Antibody Fv variants against an acyl carrier protein

The target was an acyl carrier protein from Roseobacteraceae: MTESEVWQRLTSVFQDVFEDDEITLSPETTAEAIEDWDSLTNIQLLIAIEKAFPGLQFSTGEVANLQNVGDLVSAIIKRVAT

The starting design was an antibody Fv: VH: EVQLVESGGGLVKPGGSLRLSCAASGFTLSDFPTHWVRQTPEKRLEWVATIDAVNDKKYFPDSVKGRFTISRDNAKNSLYLQMNSLRAEDTAVYYCARGYFDTELLGNVGMDVWGQGTTVTVSS VL: DIVMTQTPLSLSVTPGQPASISCKSSQRLLRNDGNNYLNWYLQKPGQSPQLLIYYASNRFSGVPDRFSGSGSGTDFTLKISRVEAEDVGVYYCMQESRHPYTFGGGTKVEIK

Here is the predicted structure of the unmutated complex.
């Protein structure tokens, strides 16, 4: 799975969870950049990501330690490549 | 036992400031979104602030945005509401509340724990 | 802002009889996760509010099964199949679909 495919699929997941088709992602995107990204939507996002990338699992603490979406993409690529 | 206890209410003049406190016991406050909700003399309930567990993100309605600040002291397991530039319409009973987190339902669906409330009166 | 409209403003109910409370929202409360973000609270005399129903129809822990919630989209109903003395108080609906979170105006339930 290419990095480009990861970015495209992840963008669709974000747009669906936050119900905002205008969302675009960059490596620097953080929770502060998306107004509705809170504890509830963070859990919904985690579940939606795990559904979109079969075999991928994150702990709640692991997601909280990610600084930005760039870190999230790197974590996804690392796990789906194995 | 899970419990929230508010304090710090009182009488204050318009334009004044007041800081409300909410002490939590029986759970770790920082694991949950936590809120301030006020009840006006007309018995309307109004949400006034949230501090969320994700990056301590904070939310306010336009009626208090810029005047109220919410914060949490994890060492004291306590939630605070700093209210500045108070107005007569801020007169209410102020409750703190815990957001309900159901990990099996994977969602926060409401406020499952409320304090007893503390009364704020803004009057000349 | 999402406006929440409750009807009726008050109810007087003979003990053991059913009661029904309506809550209408100005916007849909259904999100893409398939849940309606509509909660019901009861405030008994002299007490703080307590959660009764979440996601429109799920009873919160410890809530008697005589309470039921239904509805979807913009129209929601709370029913009490047999009203008891302990059910008196003010019932509020609340939406958590979009910031700012908003409450209905309340419905007072009393025993006659």

The site took in two stretches of the target: D16 to E19, and a longer run from T30 through an acidic loop into the helix carrying S39, L40, I43 and Q44. VH faced mainly the loop and the start of that helix, while VL reached D16, V17, E19, L40 and Q44. Antibody residues are marked VH or VL, unmarked residues belong to the target, and numbering is sequential along each chain.

All structures and shifts in binding came from computation, and none was measured. Each mutant was compared with the template, meaning the best design up to that point, and a change was carried forward only where stated.

Mutant 1. VL N32->G removed a CDR-L1 side chain from a residue that hydrogen-bonded to the backbone and side chain of D16 and lay against E19. Predicted affinity was lower. The glycine could not be placed with confidence, so the loss of the D16 bonds is only a plausible explanation.

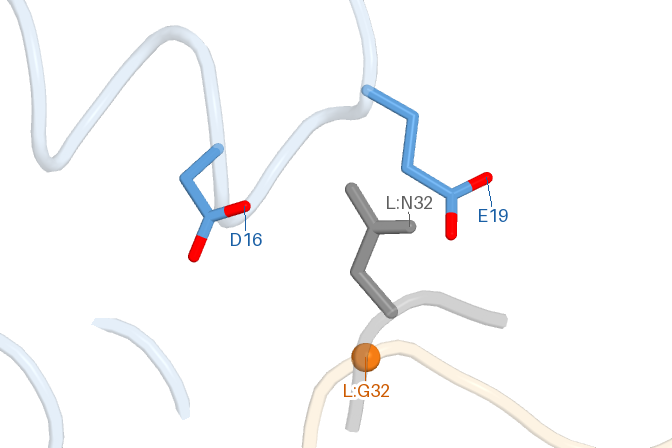
VL N32->G beside D16 and E19, with the old side chain in gray, the new residue in orange and target residues in blue. These views use one predicted model apiece and draw its polar contacts as dashes; the text goes by what most predictions agree on, which may be fewer bonds.

Mutant 2. VL Y37->F took the hydroxyl off a CDR-L1 tyrosine that rested on L40 and hydrogen-bonded to Q44. This reduced predicted binding. No reliable structure emerged, but since phenylalanine keeps the ring, the missing bond to Q44 was the likely cost.

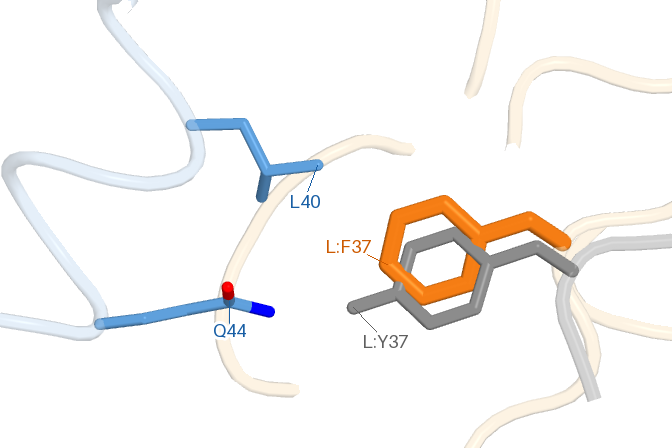
VL Y37->F with target residues L40 and Q44.

Mutant 3. VH A53->T altered a CDR-H2 residue whose backbone hydrogen-bonded to S39. Predicted binding improved, and this mutant became the template. The threonine only grazed S39, so its contacts did not account for the gain.

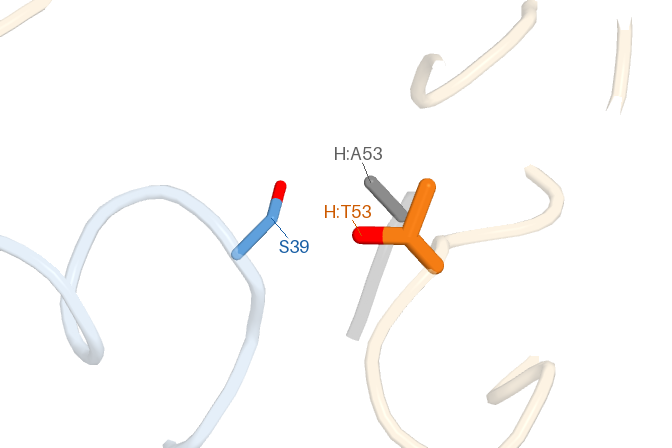
VH A53->T next to target residue S39.

Mutant 4. VH N108->W put a large aromatic group into CDR-H3, where the asparagine had no consistent target contact in this template. Predicted binding was essentially unchanged, and the asparagine stayed. The tryptophan lay against S39 and L40, and VH Y59 gained packing with E35, but VH L106 lost its contact with I47. These gains and losses may have cancelled.

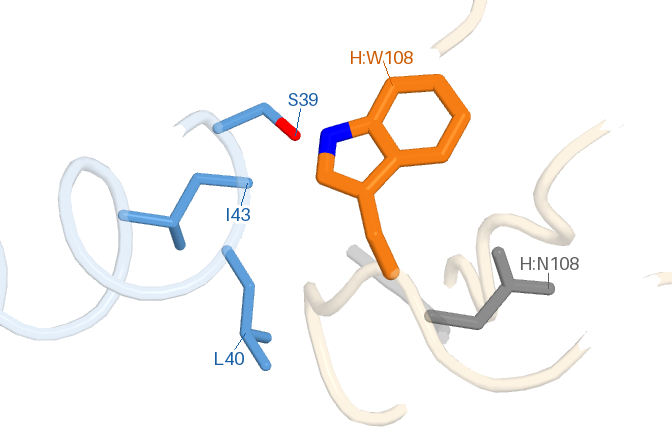
VH N108->W with target residues S39, L40 and I43.

Mutant 5. VH K57->Y replaced a CDR-H2 lysine that touched A31 and hydrogen-bonded to the backbones of A31, I34, E35 and W37. Predicted affinity was far lower, and the tyrosine's position was uncertain. A lysine's compact, charged tip can sit among several backbone carbonyl oxygens at once, an arrangement that a bulky neutral ring probably could not reproduce.

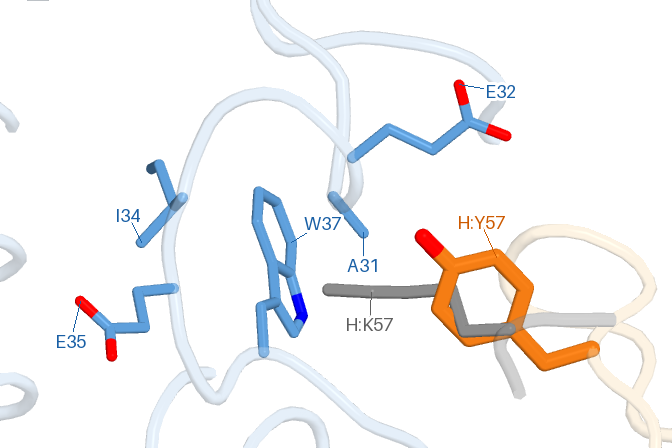
VH K57->Y with target residues A31, E32, I34, E35 and W37.

Mutant 6. VH F101->W enlarged a CDR-H3 ring that leaned on I43. Predicted binding stayed about level, and the template was retained. The tryptophan made only glancing contact with I43, while VH Y59 picked up packing against E35. The larger ring apparently found no useful extra surface.

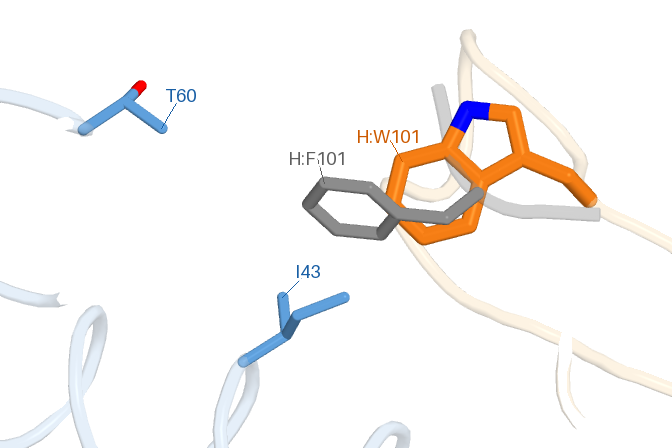
VH F101->W with target residues I43 and T60.

Mutant 7. VL Y55->E exchanged a CDR-L2 tyrosine that just brushed L40 for a glutamate. Predicted affinity was higher, so the change joined VH A53->T in the template. The glutamate made no lasting contact with the target, which left the improvement unexplained.

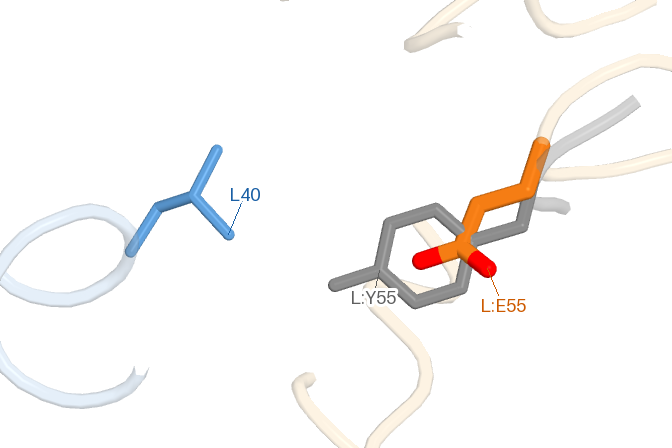
VL Y55->E with target residue L40.

Mutant 8. VH K57->Q put a neutral amide in place of the lysine bonded to the backbones of A31, I34, E35 and W37. Predicted binding was sharply reduced. The glutamine had no dependable modelled position. It is flexible and can donate hydrogen bonds, so the result suggested that the lysine's charge or reach mattered as well.

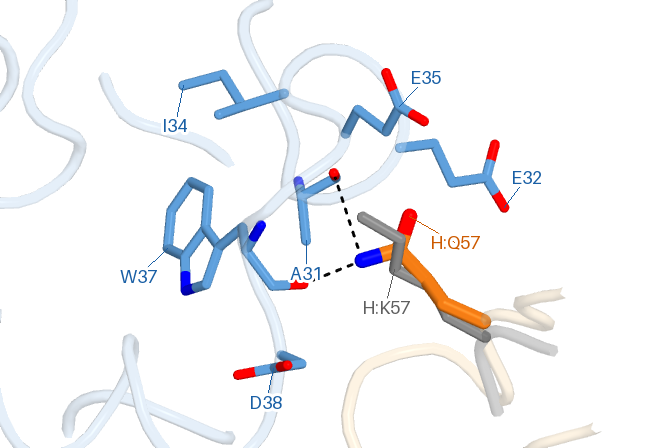
VH K57->Q with target residues A31, E32, I34, E35, W37 and D38.

Mutant 9. VH Y59->H shortened a CDR-H2 residue that hydrogen-bonded to the E35 backbone and packed against E35 and D38. The result was a much lower predicted affinity. Histidine only skimmed E35, W37 and D38, probably because it was too short to bridge the same gap. Elsewhere, VH F101 gained packing with S39 and VL N32 lost packing with D16.

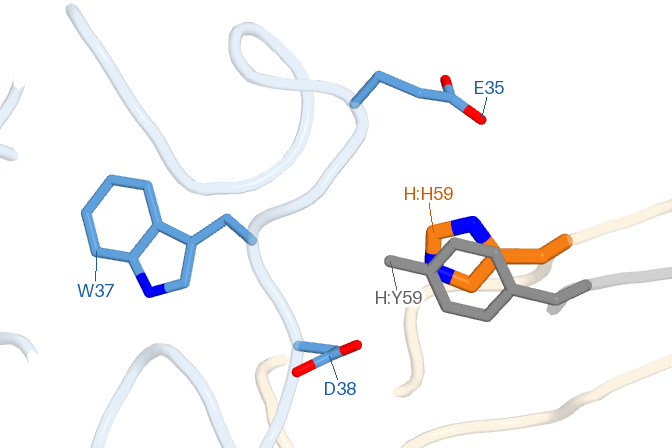
VH Y59->H with target residues E35, W37 and D38.

Mutant 10. VL N32->D turned the amide that bonded to D16 and lay against E19 into an acid of similar shape. Predicted binding was reduced. The aspartate sat near the negative charge of E19, and the D16 bonds were gone. Repulsion and the loss of a hydrogen-bond donor may both have contributed.

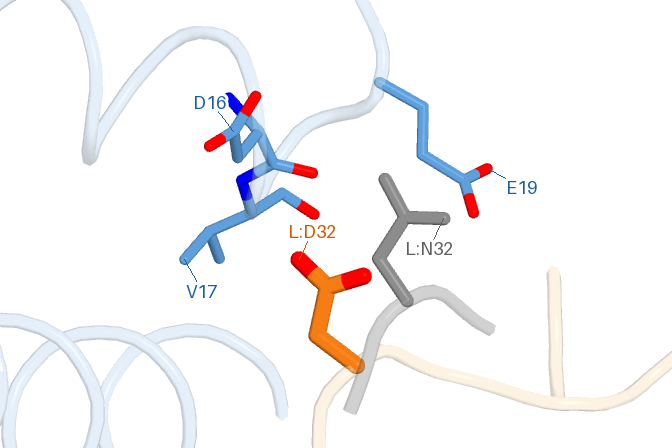
VL N32->D with target residues D16, V17 and E19.

Mutant 11. VL R98->S cut back a CDR-L3 arginine that formed salt bridges with E19 and D36 in this template. The mutant had lower predicted affinity. Serine kept no regular contact with the target, presumably lacking both the length and the charge to engage those acids.

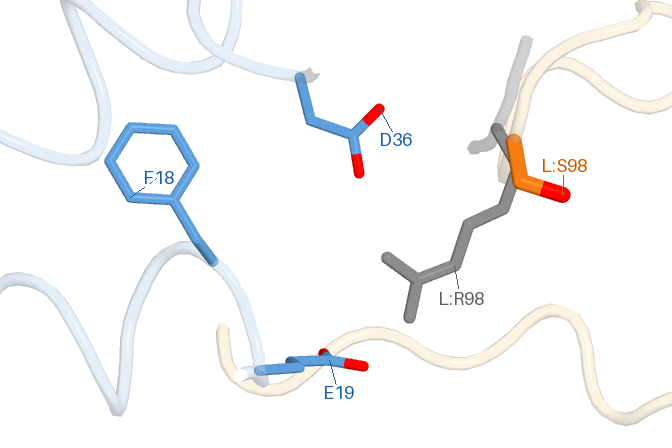
VL R98->S with target residues F18, E19 and D36.

Mutant 12. VL N32->R placed a long, positive side chain where the asparagine met D16 and E19. Predicted affinity came out lower. Yet the arginine formed salt bridges with D16 and D21, bonded to the Q15 backbone and kept the contacts with E19. Its new partners may not have made up for the asparagine's close fit, including the bond to the D16 backbone.

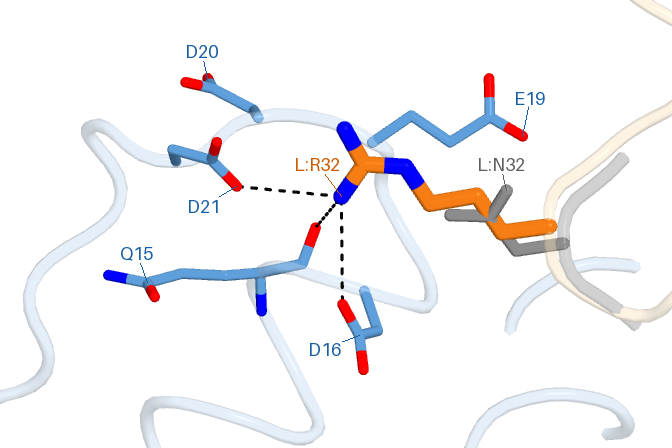
VL N32->R with target residues Q15, D16, E19, D20 and D21.

Mutant 13. VH N108->L substituted a hydrophobic side chain of similar size for the asparagine, which in this template touched L40. There was no appreciable difference in predicted binding, and the change was not kept. Leucine also touched just L40, suggesting that a greasier residue with no further reach added little.

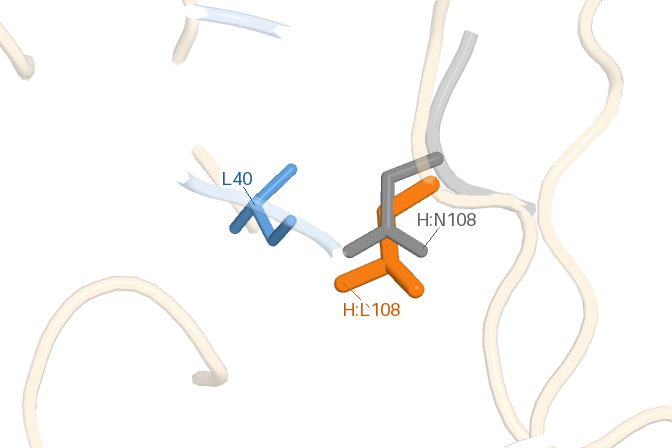
VH N108->L next to target residue L40.

Mutant 14. VL R98->E reversed the charge of the arginine paired with E19 and D36. Predicted binding was reduced. Like serine, the glutamate held no persistent target contact. The lost salt bridges were common to both mutants and offered the simplest explanation.

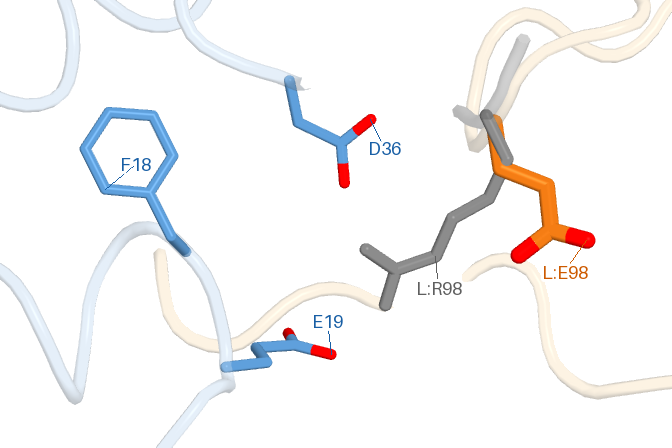
VL R98->E with target residues F18, E19 and D36.

Mutant 15. VH K57->R kept the positive charge of the lysine that engaged the backbones of A31, I34, E35 and W37, but changed its shape. Predicted affinity was far lower. Arginine bonded to the backbones of A31, E32, I34 and E35, losing W37, and packed against E35 instead of A31. Taken with tyrosine and glutamine, this suggested that the loop suited a small ammonium tip, and that charge alone was not enough.

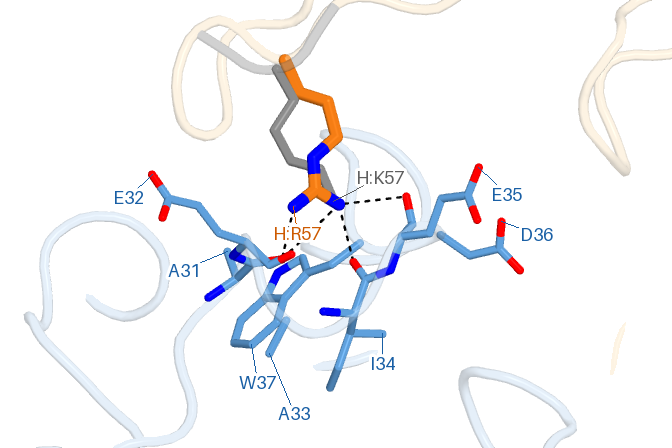
VH K57->R with the target stretch from A31 to W37.

Mutant 16. VH N108->W was made again, now in a template that carried VL Y55->E and in which the asparagine touched L40. Predicted binding improved, and the mutant became the template. The tryptophan covered S39, L40 and I43, although VH L106 again lost I47. Reaching I43, which neither the leucine nor the earlier tryptophan did, may have tipped the balance. The two tryptophan mutants differed only at VL position 55, but the contacts did not show how that position exerted an effect.

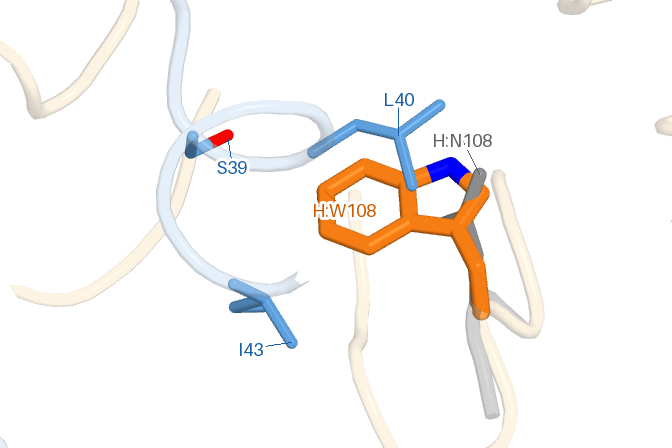
VH N108->W alongside target residues S39, L40 and I43.

The best design overall was mutant 16, which combined VH A53->T/N108->W with VL Y55->E: VH: EVQLVESGGGLVKPGGSLRLSCAASGFTLSDFPTHWVRQTPEKRLEWVATIDTVNDKKYFPDSVKGRFTISRDNAKNSLYLQMNSLRAEDTAVYYCARGYFDTELLGWVGMDVWGQGTTVTVSS VL: DIVMTQTPLSLSVTPGQPASISCKSSQRLLRNDGNNYLNWYLQKPGQSPQLLIYEASNRFSGVPDRFSGSGSGTDFTLKISRVEAEDVGVYYCMQESRHPYTFGGGTKVEIK

Its predicted affinity was much higher than that of the starting design, and its interface was modelled with moderate confidence.

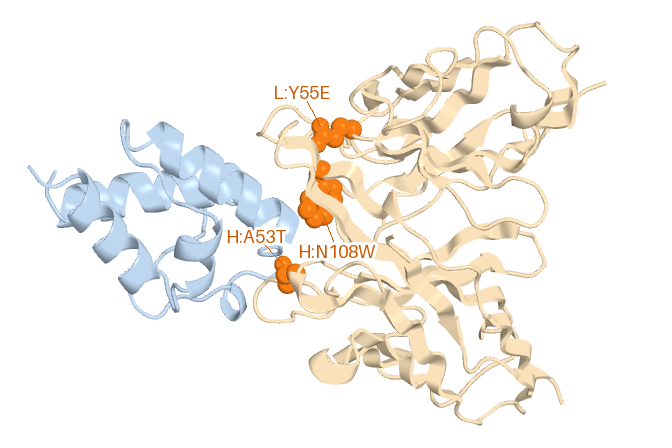
The whole final complex, with the target in pale blue, the binder in pale orange and side chains that differ from the start as orange spheres.

Against this target, the predictions favored above all a precise hold on the backbone in and around the acidic loop. That meant lysine at VH 57 and tyrosine at VH 59, where replacements brought the largest losses. On VL, they favored asparagine at 32 to bond with D16, tyrosine at 37 to offer a hydroxyl to Q44, and arginine at 98 to pair with E19. VH D52, VH V54, VL R31 and VL D33 also contacted the target but were never varied.

The helix face around L40 and I43 suited a broad aromatic side chain at VH 108, though the predicted benefit appeared only with glutamate at VL 55. Phenylalanine sufficed at VH 101. Threonine at VH 53 and glutamate at VL 55 were each preferred despite little or no direct contact. The predictions argued against putting acids near E19, trimming side chains that made hydrogen bonds or salt bridges, and assuming that any positive residue would suit an acidic surface: arginine was favored at VL 98, but not at VL 32 or VH 57.